Mutations in a minibinder against rice thioredoxin Y

The target is chloroplastic thioredoxin Y from Oryza sativa subsp. japonica.

Target sequence: VQAKKQTFSSFDELLEKSEKPVLVDFYATWCGPCQYMVPILQEVSEKLGDKIQVVKIDTEKYTSIANRYQIEALPTFIIFKNGKPCHRFEGALPANQLIQQIESALEVAK

Starting binder sequence: GRSVRRFFRDFMATFERFVEAGEGDEFLRFMKERAEERFSPEEQREFDRMFREVEREYRRRKRRQQ

Predicted complex (target, then binder):
């Protein structure tokens, strides 16, 4: 039997298989605040590397995923734990504030 | 138009966060550059008018804090 068939989106598979929380950045290339977040997300990823996985979803390319989570403002961040959304916030923010959001979500949800 | 207003709403929602973090000047410059890449000449004039108001308020607040 050929097992090469992709029956789920890679996003759904990532959320199911991740052993650590996933921070998802829903963005668009035309979104200025989203672009400002690029170096900030890099800094946060480096600082929290073992504690969280960062994933970016282009809402113009993955419209079905964006609709599923009702993304209306950009950027929108959703933290997933055990495949389920547990924290959501909208708008760009400085690295220290983003880290505080993440650490709060990691502490409260467990 | 609506596109400019939405862009400004999202911009204003986050700008204060960056001002409080000491990144206000950098954020303003970055956002102006992004608007220049995105908006038509007509939209850019509308954006510039609104942007000047934000700049004035930002500079006023900085002087008051001194």
């Amino acid at each position: 039997v050929q097992a090469k068939k992709q029956t789920f989106s890679s996003f759904d598979e990532l959320l199911e298989k991740s052993e650590k929380p996933v921070l998802v950045d829903f963005y668009a290339t035309w979104c200025g605040p989203c672009q400002y977040m690029v170096p900030i997300l890099q800094e946060v990823s480096e600082k929290l590397g073992d504690k969280i996985q960062v994933v970016k979803i282009d809402t113009e390319k993955y419209t079905s995923i964006a609709n599923r989570y009702q993304i209306e403002a950009l950027p929108t961040f959703i933290i997933f734990k055990n495949g389920k959304p547990c924290h959501r916030f909208e708008g760009a923010l400085p690295a220290n504030q983003l880290i505080q959001q993440i650490e709060s979500a990691l502490e409260v949800a467990k | 138009g609506r596109s400019v207003r939405r862009f400004f709403r999202d911009f204003m929602a986050t700008f204060e966060r960056f001002v409080e973090a000491g990144e206000g000047d950098e954020f303003l410059r970055f956002m102006k550059e992004r608007a220049e890449e995105r908006f038509s000449p007509e939209e850019q004039r509308e954006f510039d008018r609104m942007f000047r108001e934000v700049e004035r308020e930002y500079r006023r607040r900085k002087r008051r804090q001194q």

All structures and outcomes here are computed predictions, and none has been confirmed by experiment.

The first candidate, Ala13Arg/Phe30Tyr, is predicted to be helpful relative to the starting design. In the binder's first helix, Ala13 has no steady contact, while arginine just reaches target Ala73 and Leu74. In the second helix, Phe30 lies against target Gln35 and Tyr36. Tyrosine keeps the Tyr36 packing and adds hydrogen bonds to the backbone of target Gly32 and Tyr36. Binder Phe11 also takes over from Met31 against target Gly32 and Pro33. The credit cannot be divided between the mutations, and both are kept.

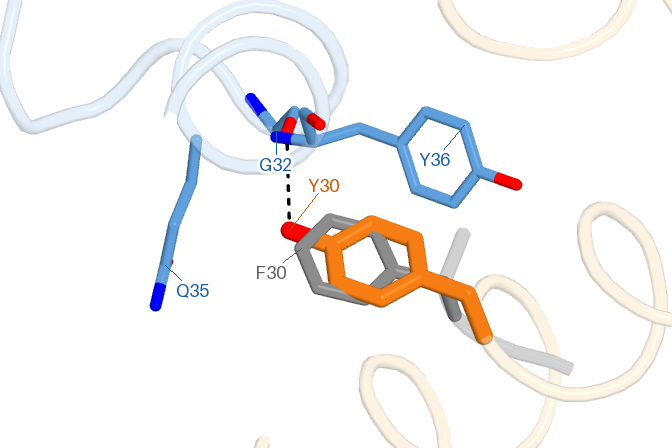
Phe30Tyr beside target Gly32, Gln35 and Tyr36, with the old side chain in gray, the new one in orange and target residues in blue. Dashes in these pictures mark polar contacts in a single prediction; some don't hold up in repeat predictions, and the text doesn't count them.

With Arg34Phe, predicted affinity rises. The arginine, in the second helix, only grazes target Gln35, whereas phenylalanine rests on Trp30, Cys31, Gly32 and Gln35. A flat, nonpolar ring probably covers this uncharged patch better than a flexible, charged chain. Phe34 is carried forward.

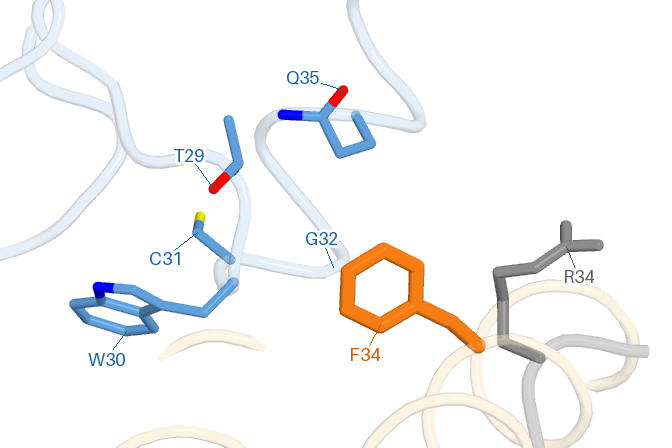
Arg34Phe with target Thr29, Trp30, Cys31, Gly32 and Gln35.

Arg9Asn/Asp10Trp/Glu26Ile is predicted to be very harmful. In the best design so far, binder Arg9 brushes target Glu72, Asp10 sits against target Leu74, and Glu26 leans on target Tyr36. The mutant cannot be placed reliably, so its contacts are unknown. Tryptophan may be too bulky for position 10, but any of the three mutations could be responsible, and all are dropped.

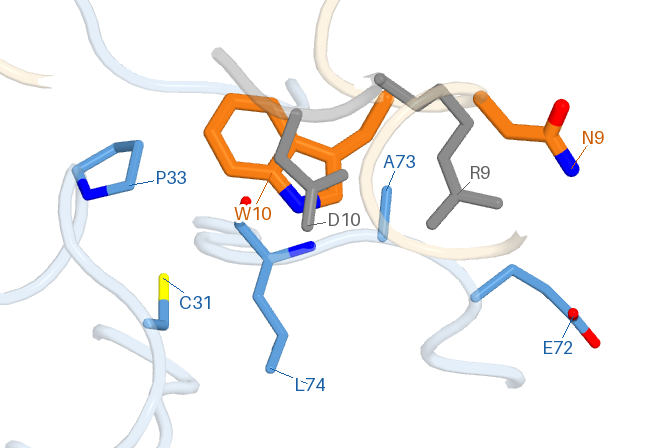
Asp10Trp and Arg9Asn near target Pro33, Glu72, Ala73 and Leu74.

For Arg9Trp/Phe18Ile, predicted affinity falls sharply, and no dependable complex emerges. Binder Arg9 is peripheral, but Phe18, in the first helix, fills a hydrophobic site formed by target Tyr36, Ile40, Ala92, Leu93 and Pro94. The smaller, branched isoleucine plausibly leaves that site underfilled, although the new tryptophan may also contribute. Neither is kept.

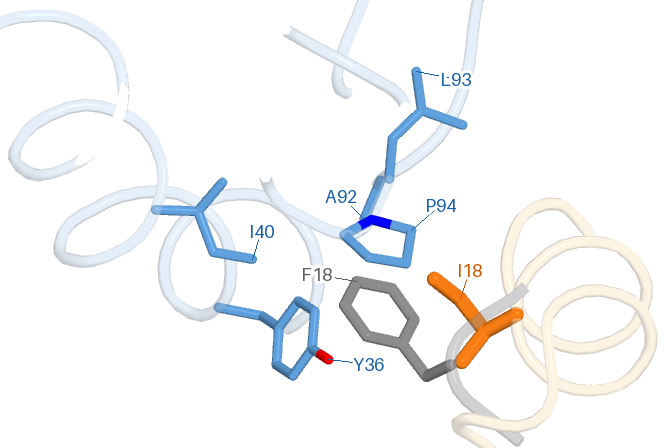
Phe18Ile among target Tyr36, Ile40, Ala92, Leu93 and Pro94.

Phe7Tyr is predicted to be helpful and joins the best design so far. This first-helix ring lies against target Gly32 with or without the hydroxyl, so the contacts do not explain the gain.

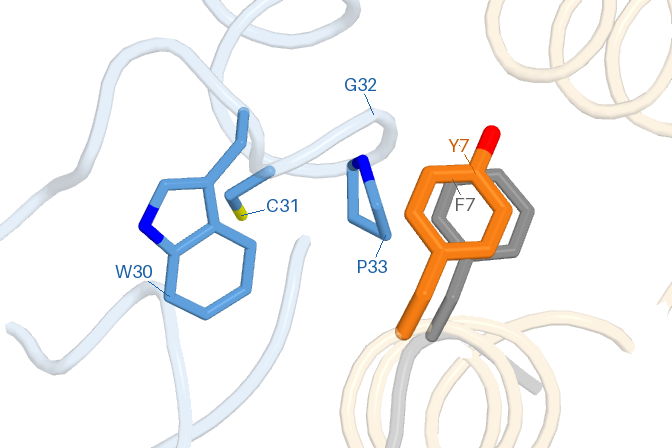
Phe7Tyr beside target Trp30, Cys31, Gly32 and Pro33.

Arg6Trp/Arg17Tyr/Phe18Val brings a large fall in predicted affinity and is discarded. Beforehand, binder Arg6 lies on target Trp30 and hydrogen bonds to the Glu72 backbone, while binder Arg17 hydrogen bonds to the backbone of target Glu90, Gly91 and Ala92. Tyrosine cannot reproduce arginine's spread of donors, and valine is much smaller than Phe18. These losses together may explain why the mutant finds no credible placement.

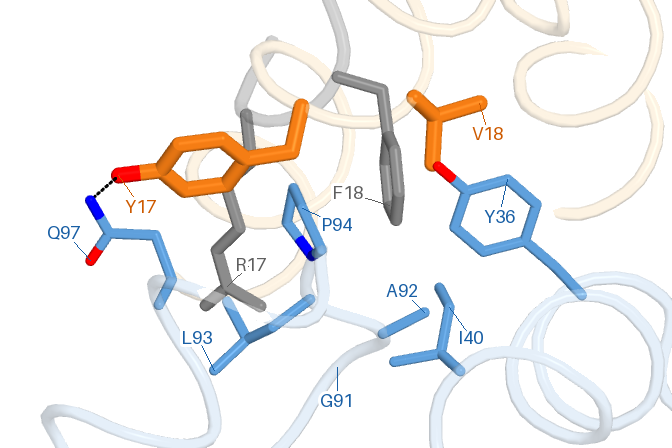
Arg17Tyr and Phe18Val with target Tyr36, Ile40, Gly91 to Pro94, and Gln97.

Ser3Leu is predicted to be harmless but brings no gain. Near the binder's N terminus, serine has no steady partner, and leucine reaches target Trp30. Binder Arg2 loses its own contact with that tryptophan, so one interaction may simply replace another. Ser3 stays.

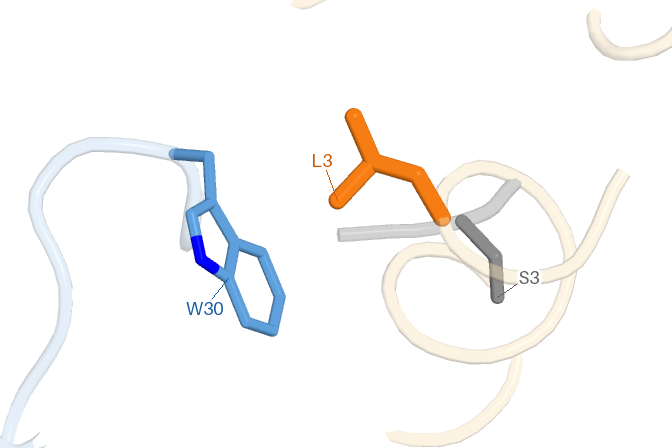
Ser3Leu next to target Trp30.

With the pair Ser3Leu/Thr14Ser, predicted affinity rises. Leu3 again replaces binder Arg2 on target Trp30. In the first helix, Thr14 packs against target Gly91 and Ala92, whereas serine keeps the Ala92 contact and hydrogen bonds to its backbone. Binder Arg13 also settles onto target Gly91, and binder Phe27 onto target Pro33. Since Ser3Leu alone is neutral, the gain points to Thr14Ser, at least alongside Leu3. Removing the methyl group may let the hydroxyl approach the target backbone more easily. Both mutations are kept.

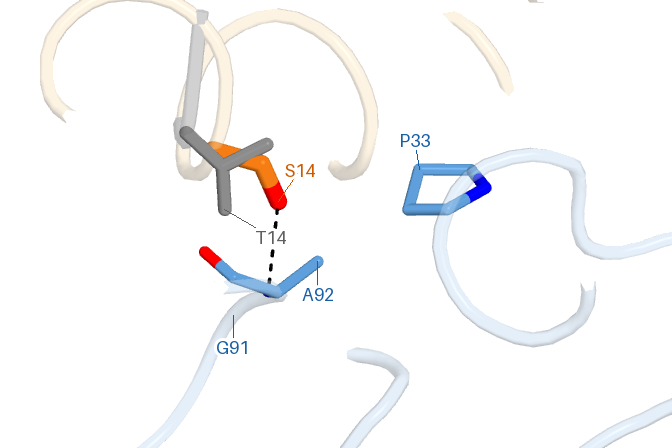
Thr14Ser with target Pro33, Gly91 and Ala92.

Phe11Lys is predicted to be very harmful, leaving no reliable binding mode, and is rejected. By this stage binder Phe11 only skims target Pro33, which hardly accounts for so large an effect. The ring may support the packing of the binder's own helices, or lysine may bring a charge into nonpolar surroundings.

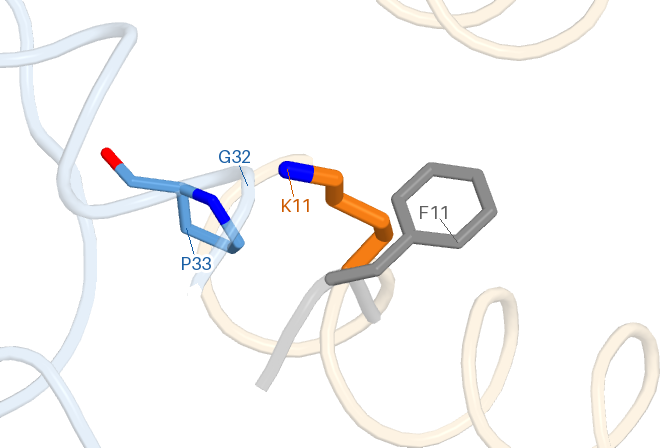
Phe11Lys near target Gly32 and Pro33.

Tyr30Phe/Met31Asn leaves predicted affinity about level and is not adopted. Binder Tyr30 no longer shows its earlier hydrogen bonds, and either ring rests on target Gln35 and Tyr36. Binder Met31 covers target Gly32, Pro33 and Tyr36, while asparagine only brushes the first two. Binder Tyr7 gains packing against target Trp30 and Pro33, which may compensate.

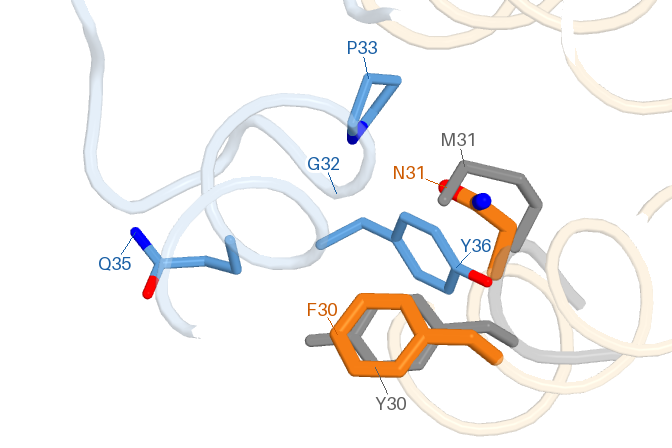
Tyr30Phe and Met31Asn with target Gly32, Pro33, Gln35 and Tyr36.

Under Ser14Leu/Phe18Tyr, predicted affinity falls steeply, and the binder's placement becomes uncertain. Leucine adds bulk and cannot make serine's side-chain hydrogen bond to target Ala92. Tyrosine would bring a polar hydroxyl into the hydrophobic site around target Ile40 and Leu93. Either could be the cause, and neither is retained.

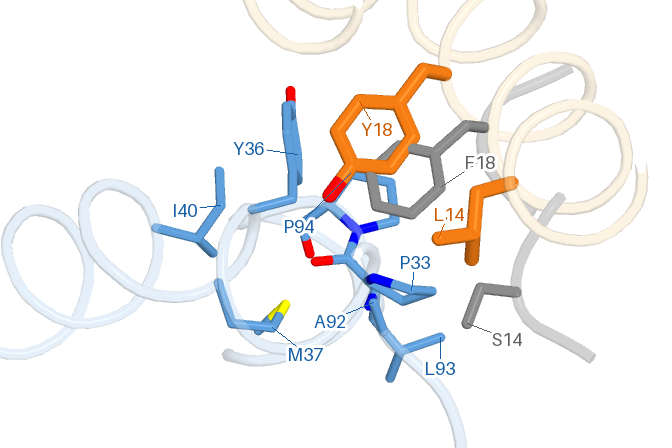
Phe18Tyr and Ser14Leu among target Pro33, Tyr36, Met37, Ile40 and Ala92 to Pro94.

On its own, Tyr30Phe is predicted to be harmless. Both rings lie against target Gln35 and Tyr36, suggesting that the hydroxyl adds little in this background. The best design so far is unchanged.

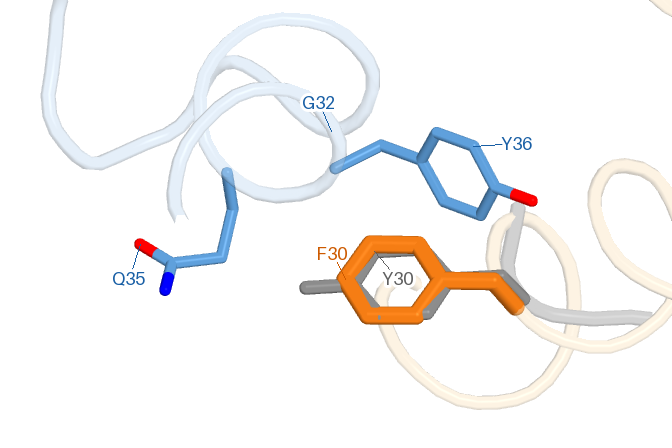
Tyr30Phe beside target Gly32, Gln35 and Tyr36.

Tyr30Phe/Met50Arg makes no appreciable difference to predicted affinity. The ring at binder position 30 keeps its partners, and position 50, in the third helix, has no steady target contact as either methionine or arginine. The pair is not carried forward.

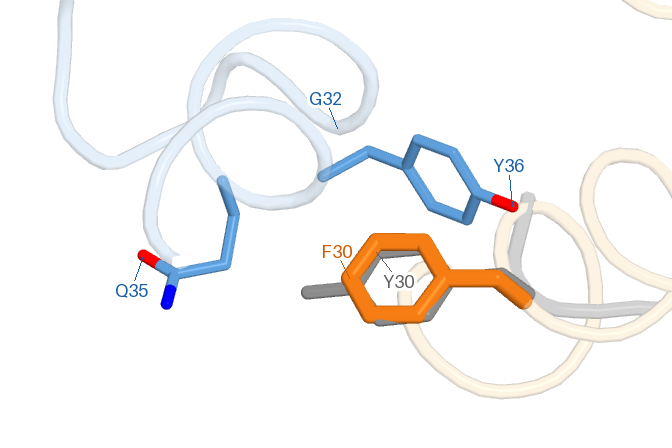
The Tyr30Phe mutation of this pair, with target Gly32, Gln35 and Tyr36.

Phe18Ile/Phe27Ser is predicted to be severely harmful and is set aside. It removes the ring that fills the target's hydrophobic site, along with a second-helix ring lying on target Pro33 and Tyr36. No trustworthy complex results, probably because so much nonpolar surface is lost.

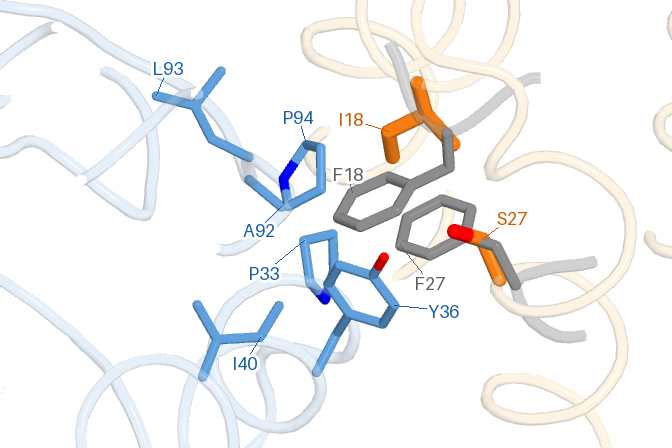
Phe18Ile and Phe27Ser with target Pro33, Tyr36, Ile40 and Ala92 to Pro94.

With Glu26Arg/Phe27Met, predicted affinity falls. Binder Glu26 packs against target Tyr36, which arginine scarcely reaches. Methionine at position 27 holds on to Tyr36 but loses target Pro33. Thinner packing is a likely reason, though the effects are not separated. Glu26 and Phe27 remain.

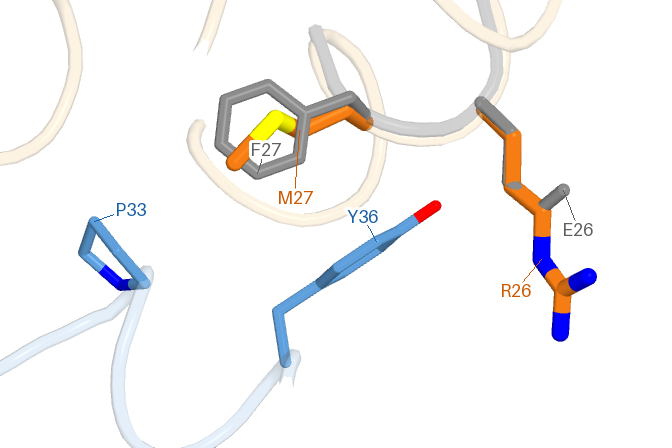
Phe27Met and Glu26Arg beside target Pro33 and Tyr36.

Asp10Ala/Tyr30Phe/Arg56Ala is predicted to be helpful, and all three mutations are kept. Binder Asp10 packs against target Leu74 and hydrogen bonds to its backbone. Alanine instead sits on target Pro33, and binder Arg6 gains a salt bridge to target Glu60. Position 30 keeps its packing, and position 56, in the third helix, has no steady target contact before or after. Removing the aspartate may spare the cost of burying a charge and free Arg6 to pair with the target, but no candidate tests Asp10Ala alone.

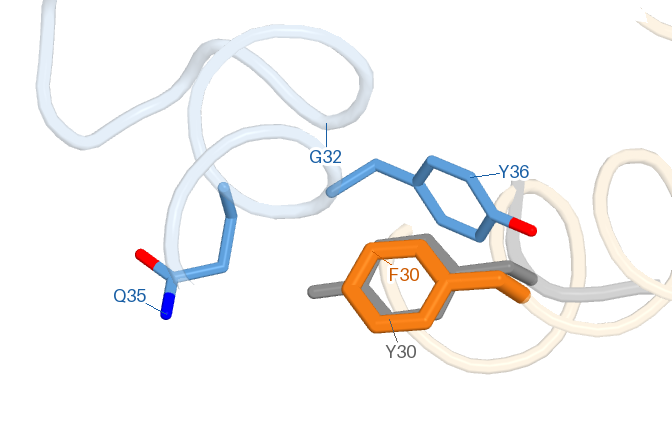
The Tyr30Phe mutation of this trio, with target Gly32, Gln35 and Tyr36.

This candidate is the best overall, with a confidently modelled interface and predicted affinity far above that of the start. It carries Ser3Leu/Phe7Tyr/Asp10Ala/Ala13Arg/Thr14Ser/Arg34Phe/Arg56Ala, and position 30 is back to its original phenylalanine.

Final binder sequence: GRLVRRYFRAFMRSFERFVEAGEGDEFLRFMKEFAEERFSPEEQREFDRMFREVEAEYRRRKRRQQ

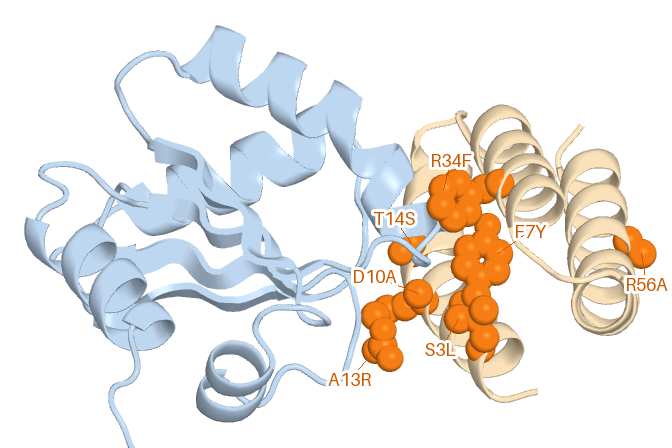
The whole final complex, with the target in pale blue, the binder in pale orange and side chains that differ from the start as orange spheres.

The predictions favor a largely aromatic face on the binder's first two helices. Binder Phe18 fills the site between target Tyr36, Ile40 and Ala92 to Pro94, with binder Ala21 at its rim. Binder Glu26, Phe27, Met31 and either phenylalanine or tyrosine at position 30 surround target Tyr36. Binder Phe34 and Tyr7 cover target Trp30 to Gly32, with Leu3 alongside.

The favored polar contacts are a small serine at binder position 14 and an arginine at 17, both bonding to the backbone in the target's Glu90 to Ala92 stretch. Binder Arg6 and Arg13 add salt bridges to target Glu60 and Glu90, respectively, and a small, uncharged residue fits at position 10. The tested third-helix positions appear tolerant, as does position 31.

The predictions disfavor lysine at binder position 11. They also argue against replacing Phe18, Phe27 or Arg17 and against adding bulk at position 10 or 14, although those warnings rest on candidates with several mutations at once.